Redesigning a minibinder for a putative Se/S carrier protein

The surface covered by this binder runs from a helix, across neighbouring strands, to loops bearing several charged side chains. It belongs to the putative Se/S carrier protein-like domain-containing protein of Caloramator mitchellensis, and the binder is a helical miniprotein of 78 residues.

Target sequence: MRNYILFTSYNNGLRLSSILKDSGIKHTISPTPRELSTCCGISIMYEKNDEDEIKRLVEEKKVEVLGFFTLDKEIKSFYK

Starting binder: SDARIKQFAEFIKNADKEQVILLLDAVKTWKDIAEEDDDPDMKAFVKNAAMNLKVFAKKHGIDLDDYPELDEIADSDN

A model of the two together, with the target as the first chain:
């Protein structure tokens, strides 16, 4: 299971990453998976246990996000 | 897809140095993520993003010797 935050713009994604870094919240700027429809090629992967805190920060700092999404990423083997 | 590749190229063309550095650091993990997910659209995006990052990092005076992964990613071999 992987948890993603999606954006409409790179500015929004990079801004949230900076906020999460300043708050000590573990995350990864990841290429957006093909299963998630958006033009923005970056997303943020995060740990589910941090989701409520991240949502509070998004509201407090007024960061524009498309939403929070969960994928089951174990669809295919990395090495076939 | 082409749309994500085009959007990245347009963004990086106008990005400031801090934004470029954030993406240079992020790209270090992108090849592994694309290979783990076995996602050909993601692999194409990552290759093209690395190519664009090389060009525009140099514009900002960033020493690409600090980011040796970029050549490996931009010369993607699948």
């Amino acid at each position: 299971m992987r948890n993603y935050i999606l954006f409409t713009s790179y500015n929004n994604g990079l801004r949230l990453s900076s906020i999460l870094k300043d708050s000590g919240i573990k995350h990864t700027i990841s290429p957006t998976p093909r299963e998630l429809s958006t033009c923005c090629g970056i997303s943020i992967m995060y740990e589910k246990n941090d989701e409520d805190e991240i949502k509070r920060l998004v509201e407090e700092k007024k960061v524009e996000v498309l939403g929070f999404f969960t994928l089951d990423k174990e669809i295919k083997s990395f090495y076939k | 897809s082409d749309a994500r590749i085009k959007q990245f190229a347009e963004f990086i063309k106008n990005a400031d140095k801090e934004q470029v550095i954030l993406l240079l650091d992020a790209v270090k993990t992108w090849k592994d993520i694309a290979e783990e997910d076995d996602d050909p659209d993601m692999k194409a995006f990552v290759k093209n993003a690395a190519m664009n990052l090389k060009v525009f990092a140099k514009k900002h005076g960033i020493d690409l010797d600090d980011y040796p992964e970029l050549d490996e990613i931009a010369d993607s071999d699948n």

Every structure and outcome described here comes from computational prediction rather than measurement. Each round applies several swaps to the best design so far, called the incumbent. Target residues are always labelled as such, and all others belong to the binder.

1. L23M/T29V changes two residues of helix 2: L23 rests against target L14, while T29 grazes target T28 and I29. The pair is predicted to be harmless but brings no gain, so the starting design stays. M23 still meets target L14, and V29 remains marginal. One flexible hydrophobic side chain probably stands in for another at position 23.

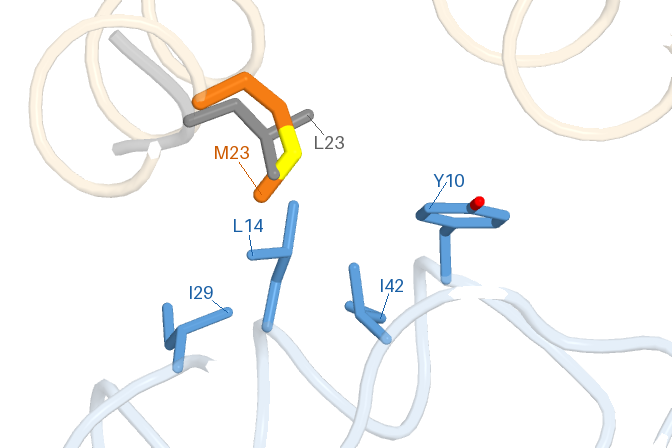
L23M is shown with the old side chain in gray, the new one in orange, and target Y10, L14, I29 and I42 in blue. Here and below, any dashes link polar atoms that lie close in one sampled model; the discussion ignores those that don't recur across predictions.

2. L23Y/I33T/D41W/M42E spans helices 2 and 3. L23 touches target L14, I33 covers target S30, P31 and M45, D41 forms a salt bridge with target R34, and M42 lies against target P31 and P33. The variant scores far below the incumbent and is discarded. The binder shifts, with Y23 hydrogen bonding to target Y10, T33 meeting target R2, W41 leaning on target R34 and E42 pairing with target K73. Lost hydrophobic cover around target P31 may be responsible, though no swap is isolated.

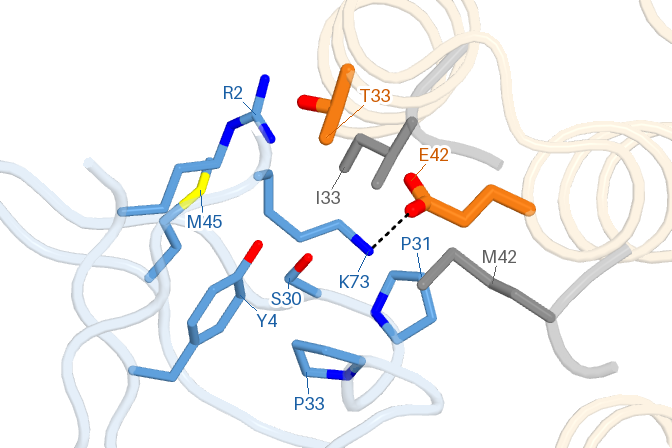
I33T and M42E are shown with target R2, S30, P31, P33, M45 and K73.

3. In R4K/L22M, the outgoing arginine hydrogen bonds to the backbone of target T32, L36 and T38, and the leucine touches target L14. The pair is predicted to strengthen binding and becomes the incumbent. K4 retains only a contact with target G41, whereas M22 stretches across target L14, S17 and S18. Methionine's longer reach along the target helix is a plausible benefit, but the two swaps share the credit.

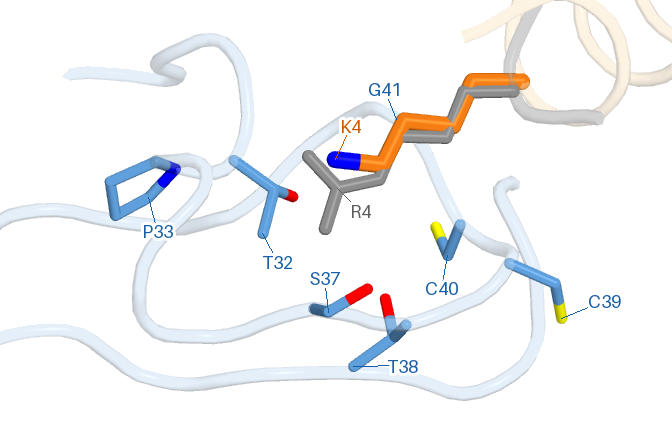
R4K appears beside target T32, P33 and the stretch from S37 to G41.

4. W30T/V46R replaces two residues that lie against target P31. W30 also contacts target I42 and hydrogen bonds to the backbone of target I29. Binding is predicted to weaken greatly, and the incumbent stands. In a shifted pose, T30 sits by target H27 and T28, R46 hardly reaches the target, and I33 also leaves target P31. Removing a large ring while adding a charge probably spoils the nonpolar surroundings of that proline.

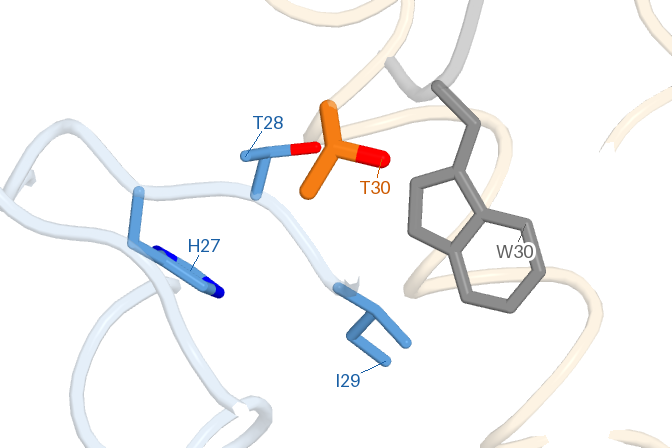
W30T is drawn with target H27, T28 and I29, with the old binder laid onto the new pose.

5. K4M/F11H/L23I/F45Y alters K4 at target G41, F11 at target Y10 and L14, L23 at target L14, and F45 at target P31 and G41. The set is predicted to be very harmful and is dropped. M4 and I23 keep their predecessors' partners, but H11 loses target L14, and Y45 gives up target G41 while hydrogen bonding to target Y10. The likeliest cost is making two phenylalanines more polar, since polar groups must shed water to enter an interface.

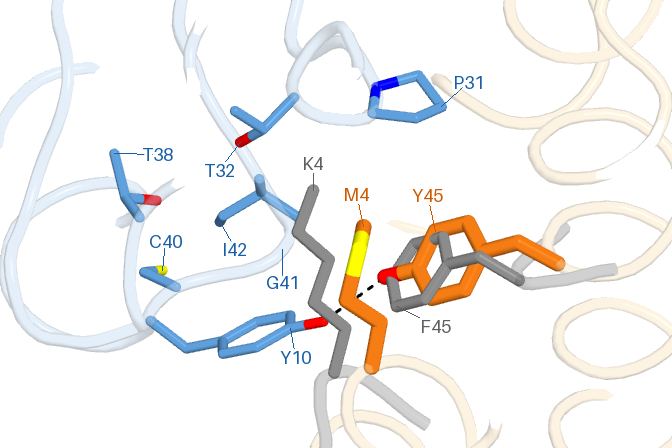
K4M and F45Y are shown among target Y10, P31, G41 and I42.

6. K4Y/A26R puts larger side chains where K4 meets target G41 and A26 meets target I29. The result scores level with the incumbent, which is retained. Y4 spreads over target R34, T38, C40 and G41, and R26 adds a hydrogen bond to target T28. Meanwhile I33 loses target P31 and M42 loses target P33, so gains and losses may cancel.

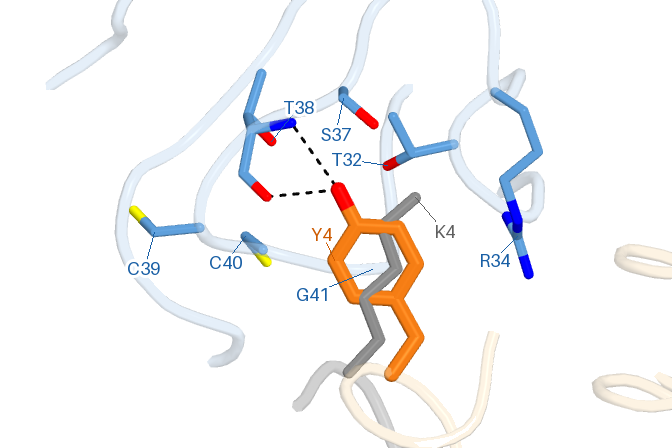
K4Y is shown near target R34, T38, C40 and G41.

7. Q7S/T29D shortens a helix 1 glutamine lying against target C39 and places a charge where T29 skims target T28 and I29. This design scores above the incumbent and replaces it. S7 hydrogen bonds to target Y10 and the backbone of target C39, and the backbone of K4 gains a bond to target Y10. D29 stays peripheral. A smaller residue at position 7 may let helix 1 settle more snugly, although a contribution from D29 cannot be excluded.

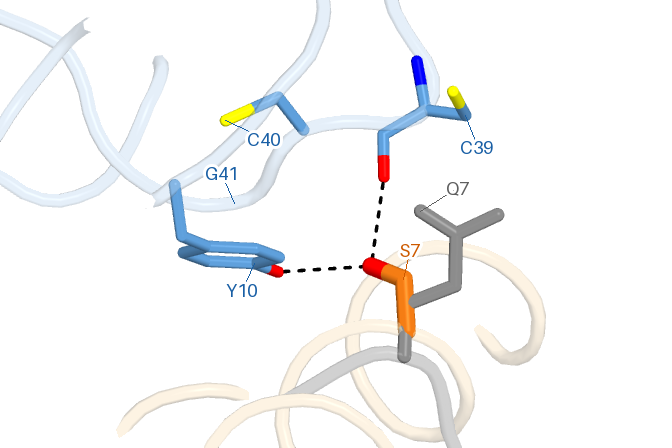
Q7S is drawn with target Y10, C39, C40 and G41.

8. W30M/M42E/N48H/S76A comes next. W30 bonds to the backbone of target I29 and touches target P31 and I42, M42 covers target P31 and P33, and N48 and S76 have no lasting target contact. Together the swaps are predicted to be helpful, and all are carried forward. M30 lies along target I29, S30 and P31, while E42 keeps target P31 and forms a salt bridge with target K73. H48 and A76 stay off the interface. The gain may come from adding a charge pair while keeping the proline covered. M42E was also part of round 2, where that cover was reduced, so its company seems to matter.

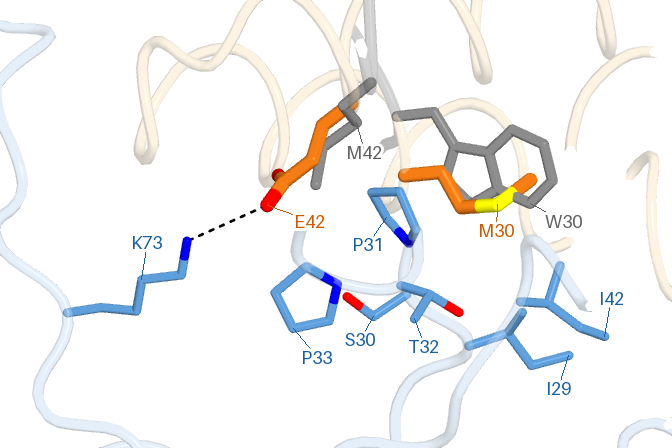
W30M and M42E appear with target I29, S30, P31, P33, I42 and K73.

9. I33V/E35K trims the isoleucine on target S30, P31 and M45 and reverses a charge that only brushes target S77. Predicted binding hardly changes, and the incumbent remains. V33 holds the same partners, while K35 has no steady one. Valine resembles the threonine of round 2 in shape but is wholly nonpolar, which may explain why it preserves these contacts.

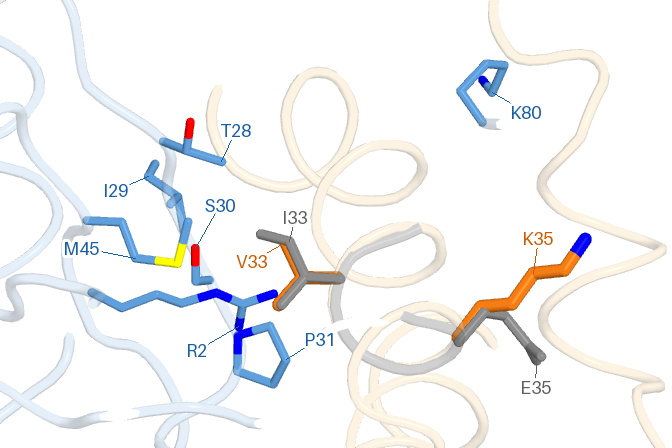
I33V and E35K are shown with target R2, S30, P31, M45 and K80.

10. V27L/D41E lengthens V27, which has no regular target partner, and D41, which leans on target R34. Predicted to be harmless but no better, the pair is left behind. E41 still leans on target R34, and L27 finds no partner. Both sites apparently have room for an extra carbon.

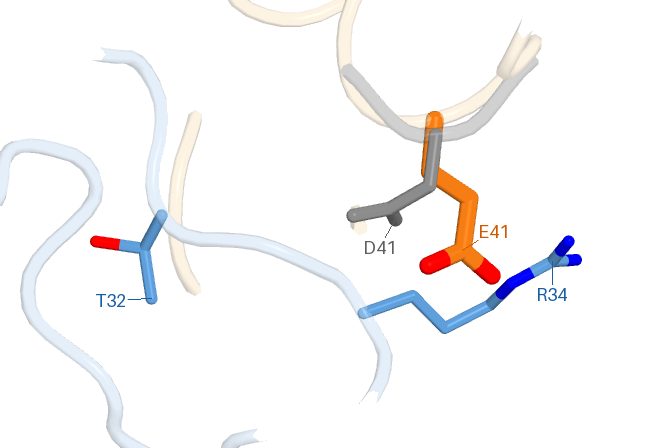
D41E is drawn beside target T32 and R34.

11. S7G/E42Q changes the serine bonded to target Y10 and C39, and the glutamate that touches target P31 and pairs with target K73. The variant scores about even with the incumbent, which stays. G7 only grazes target Y10, and Q42 rests on target P31 and P33 without the salt bridge. Thus neither the serine's bonds nor that charge pair appears essential, although a new salt bridge from D29 to target K80 may compensate.

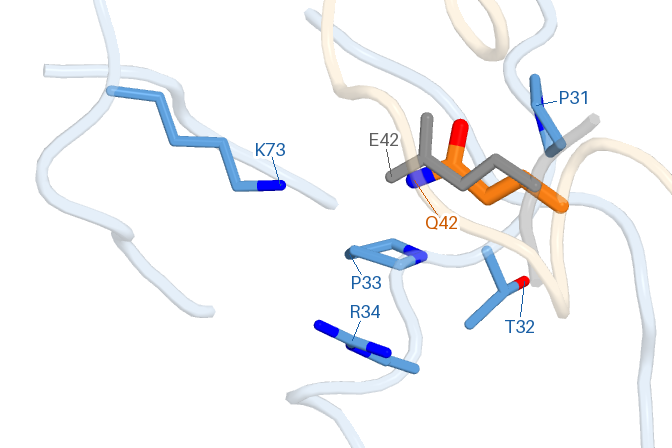
E42Q appears with target P31, P33, R34 and K73.

12. F11V/A26I/M30G/V46T involves F11 on target Y10, N11 and L14, A26 on target I29, M30 along target I29 to P31, and V46 on target P31. These swaps are predicted to weaken binding severely and are rejected. No reliable pose emerges, so new contacts cannot be described. Stripping nonpolar surface from several helices is a likely cause, and glycine may also destabilize helix 2.

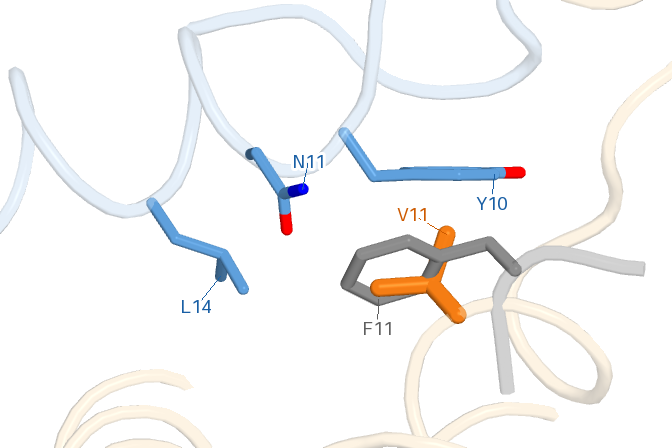
F11V is shown with target Y10, N11 and L14.

13. F8V/M22K shrinks the phenylalanine against target Y10 and puts a charge in place of the methionine spanning target L14, S17 and S18. The predicted effect is neutral, leaving the incumbent in place. V8 keeps both the packing and the backbone hydrogen bond with target Y10. K22 touches target L14 and hydrogen bonds to target S18, suggesting that lysine's long carbon chain can imitate methionine while its tip finds a polar partner.

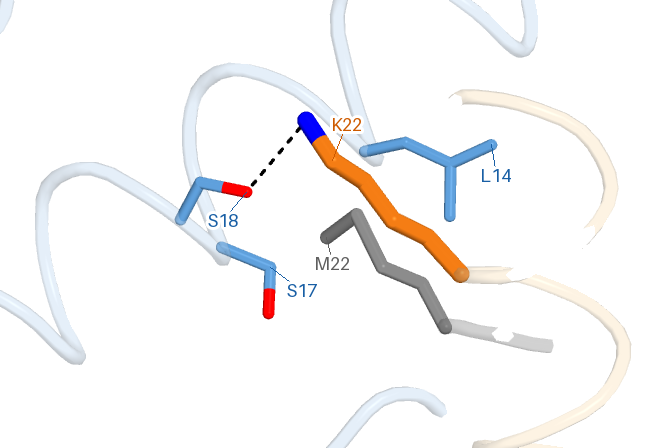
M22K is drawn against target L14, S17 and S18.

14. K4R/D37E restores the original arginine and lengthens an acid. K4 now bonds to target Y10 and T32 and lies along target C39 to G41, while D37 pairs with target R2 and K73. The design scores alongside the incumbent and is not adopted. R4 adds bonds to the backbone of target P33, L36 and T38, and E37 keeps both salt bridges while reaching target Y4. The added bonds may simply replace bonds to water. Since arginine and lysine seem comparable here, L22M looks the likelier source of the gain in round 3.

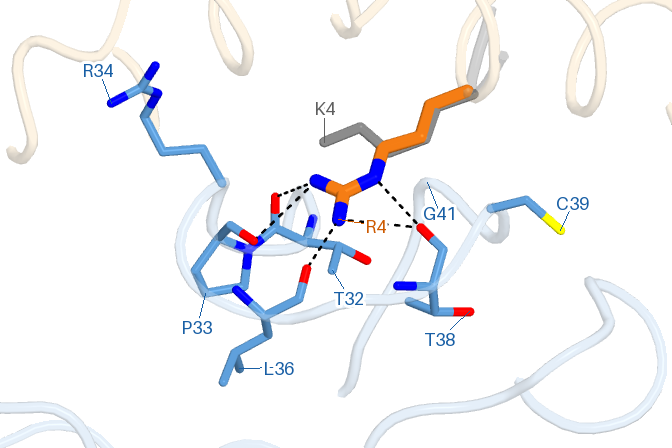
K4R appears among target T32, P33, L36, T38, C39 and G41.

15. N14S/E35K/L64I/L70V changes residues with no steady hold on the target, although E35 brushes target S77. The set is predicted to be harmless, with no advantage to displace the incumbent. None of the new side chains engages the target, which fits the outcome. E36 loses its links to target R2 and K76, suggesting that these are dispensable.

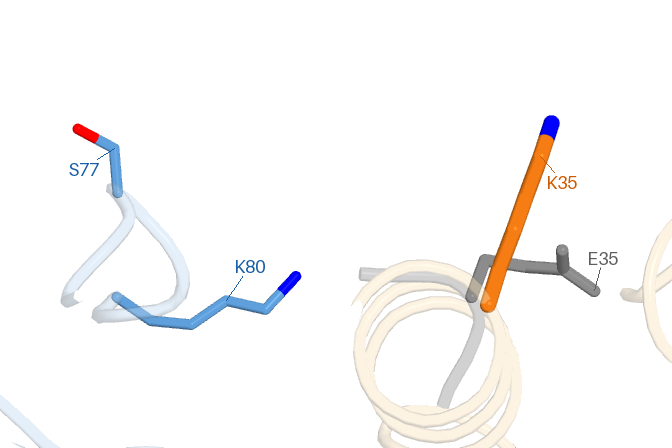
E35K is shown with target S77 and K80.

16. S7A/E42I/Y67F/A74L replaces the serine bonded to target Y10 and C39, the glutamate at target P31 and K73, and two residues outside the interface. The combination is predicted to be harmful, so the incumbent is kept. A7 makes only glancing contact, the binder's I42 retains target P31 alone, and F8 loses its backbone bond to target Y10. Round 11 tolerated similar losses, so these contacts do not fully explain the decline. A branched hydrophobe near target charges, or the remote swaps, may contribute.

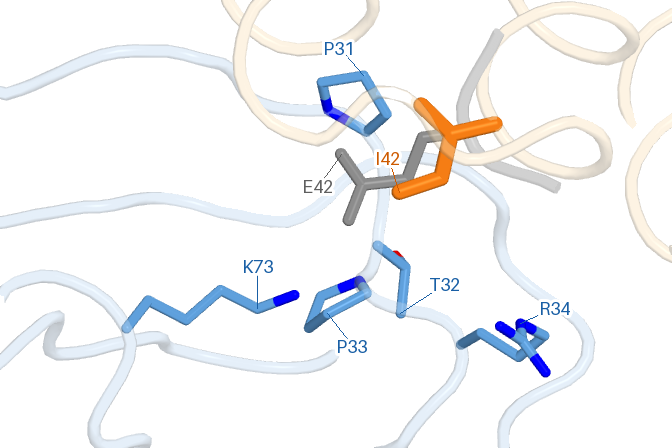
E42I is drawn with target P31, P33, R34 and K73.

17. S7D/A34N/E36R/D39I alters S7 at target Y10 and C39, and A34, which skims target P31. It also replaces E36, linked to target R2 and K76, and D39, paired with target R34 near the like charge of target E35. The variant scores far below the incumbent and is set aside. D7 loses the serine's bonds, R36 touches target I75, and neither N34 nor I39 holds a contact. Removing two acids that face arginines, and crowding a charge into position 7, are both plausible causes.

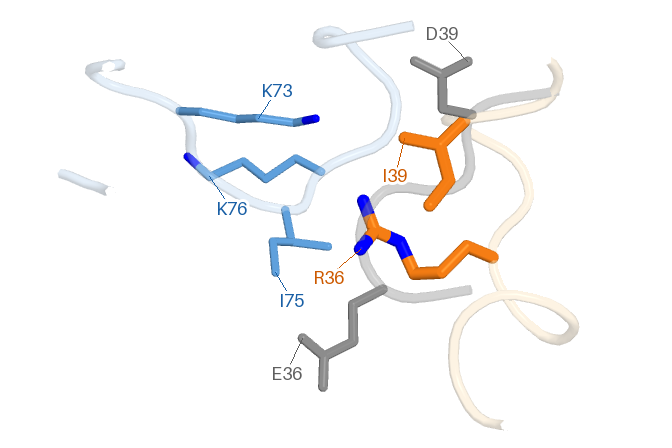
E36R and D39I are shown with target K73, I75 and K76, with the old binder laid onto the new pose.

The best design is the incumbent from round 8, which carries R4K/Q7S/L22M/T29D/W30M/M42E/N48H/S76A. It scores far above the start, and its interface is predicted with confidence.

Final binder: SDAKIKSFAEFIKNADKEQVIMLLDAVKDMKDIAEEDDDPDEKAFVKHAAMNLKVFAKKHGIDLDDYPELDEIADADN

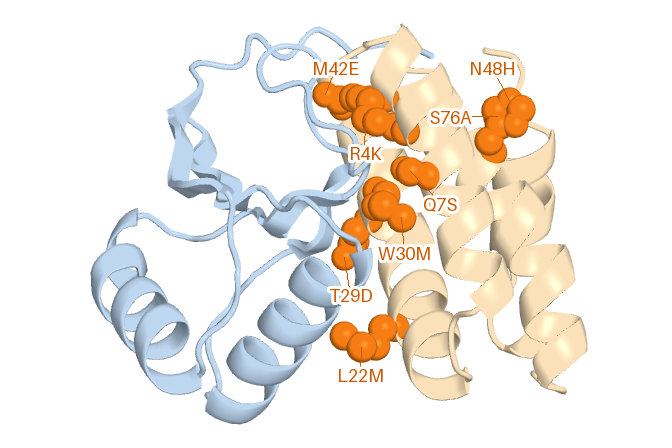
The final complex shows the target in pale blue and the binder in pale orange, with side chains that differ from the start as orange spheres.

The predictions favor a binder that covers two nonpolar patches. At target Y10 and L14, the cover comes from F8, F11, M22 and L23, with valine tolerated at 8, lysine at 22 and methionine at 23. Along target I29 to P31, it comes from A26, M30, I33 and V46, with F45 nearby on target G41 and I42. Position 30 appears to need a substantial hydrophobic side chain, while 33 accepts isoleucine or valine.

Around these patches, the predictions favor serine at 7 (glycine is tolerated), lysine or arginine at 4, and glutamate or glutamine at 42. Acids at 36, 37 and 39 complement target R2, K73 and R34, although not every salt bridge is needed. The changes to avoid, each seen only alongside others, are a smaller or more polar residue at 11, threonine or glycine at 30, added polarity at 33, 45 or 46, aspartate at 7, and the joint loss of the acids at 36 and 39.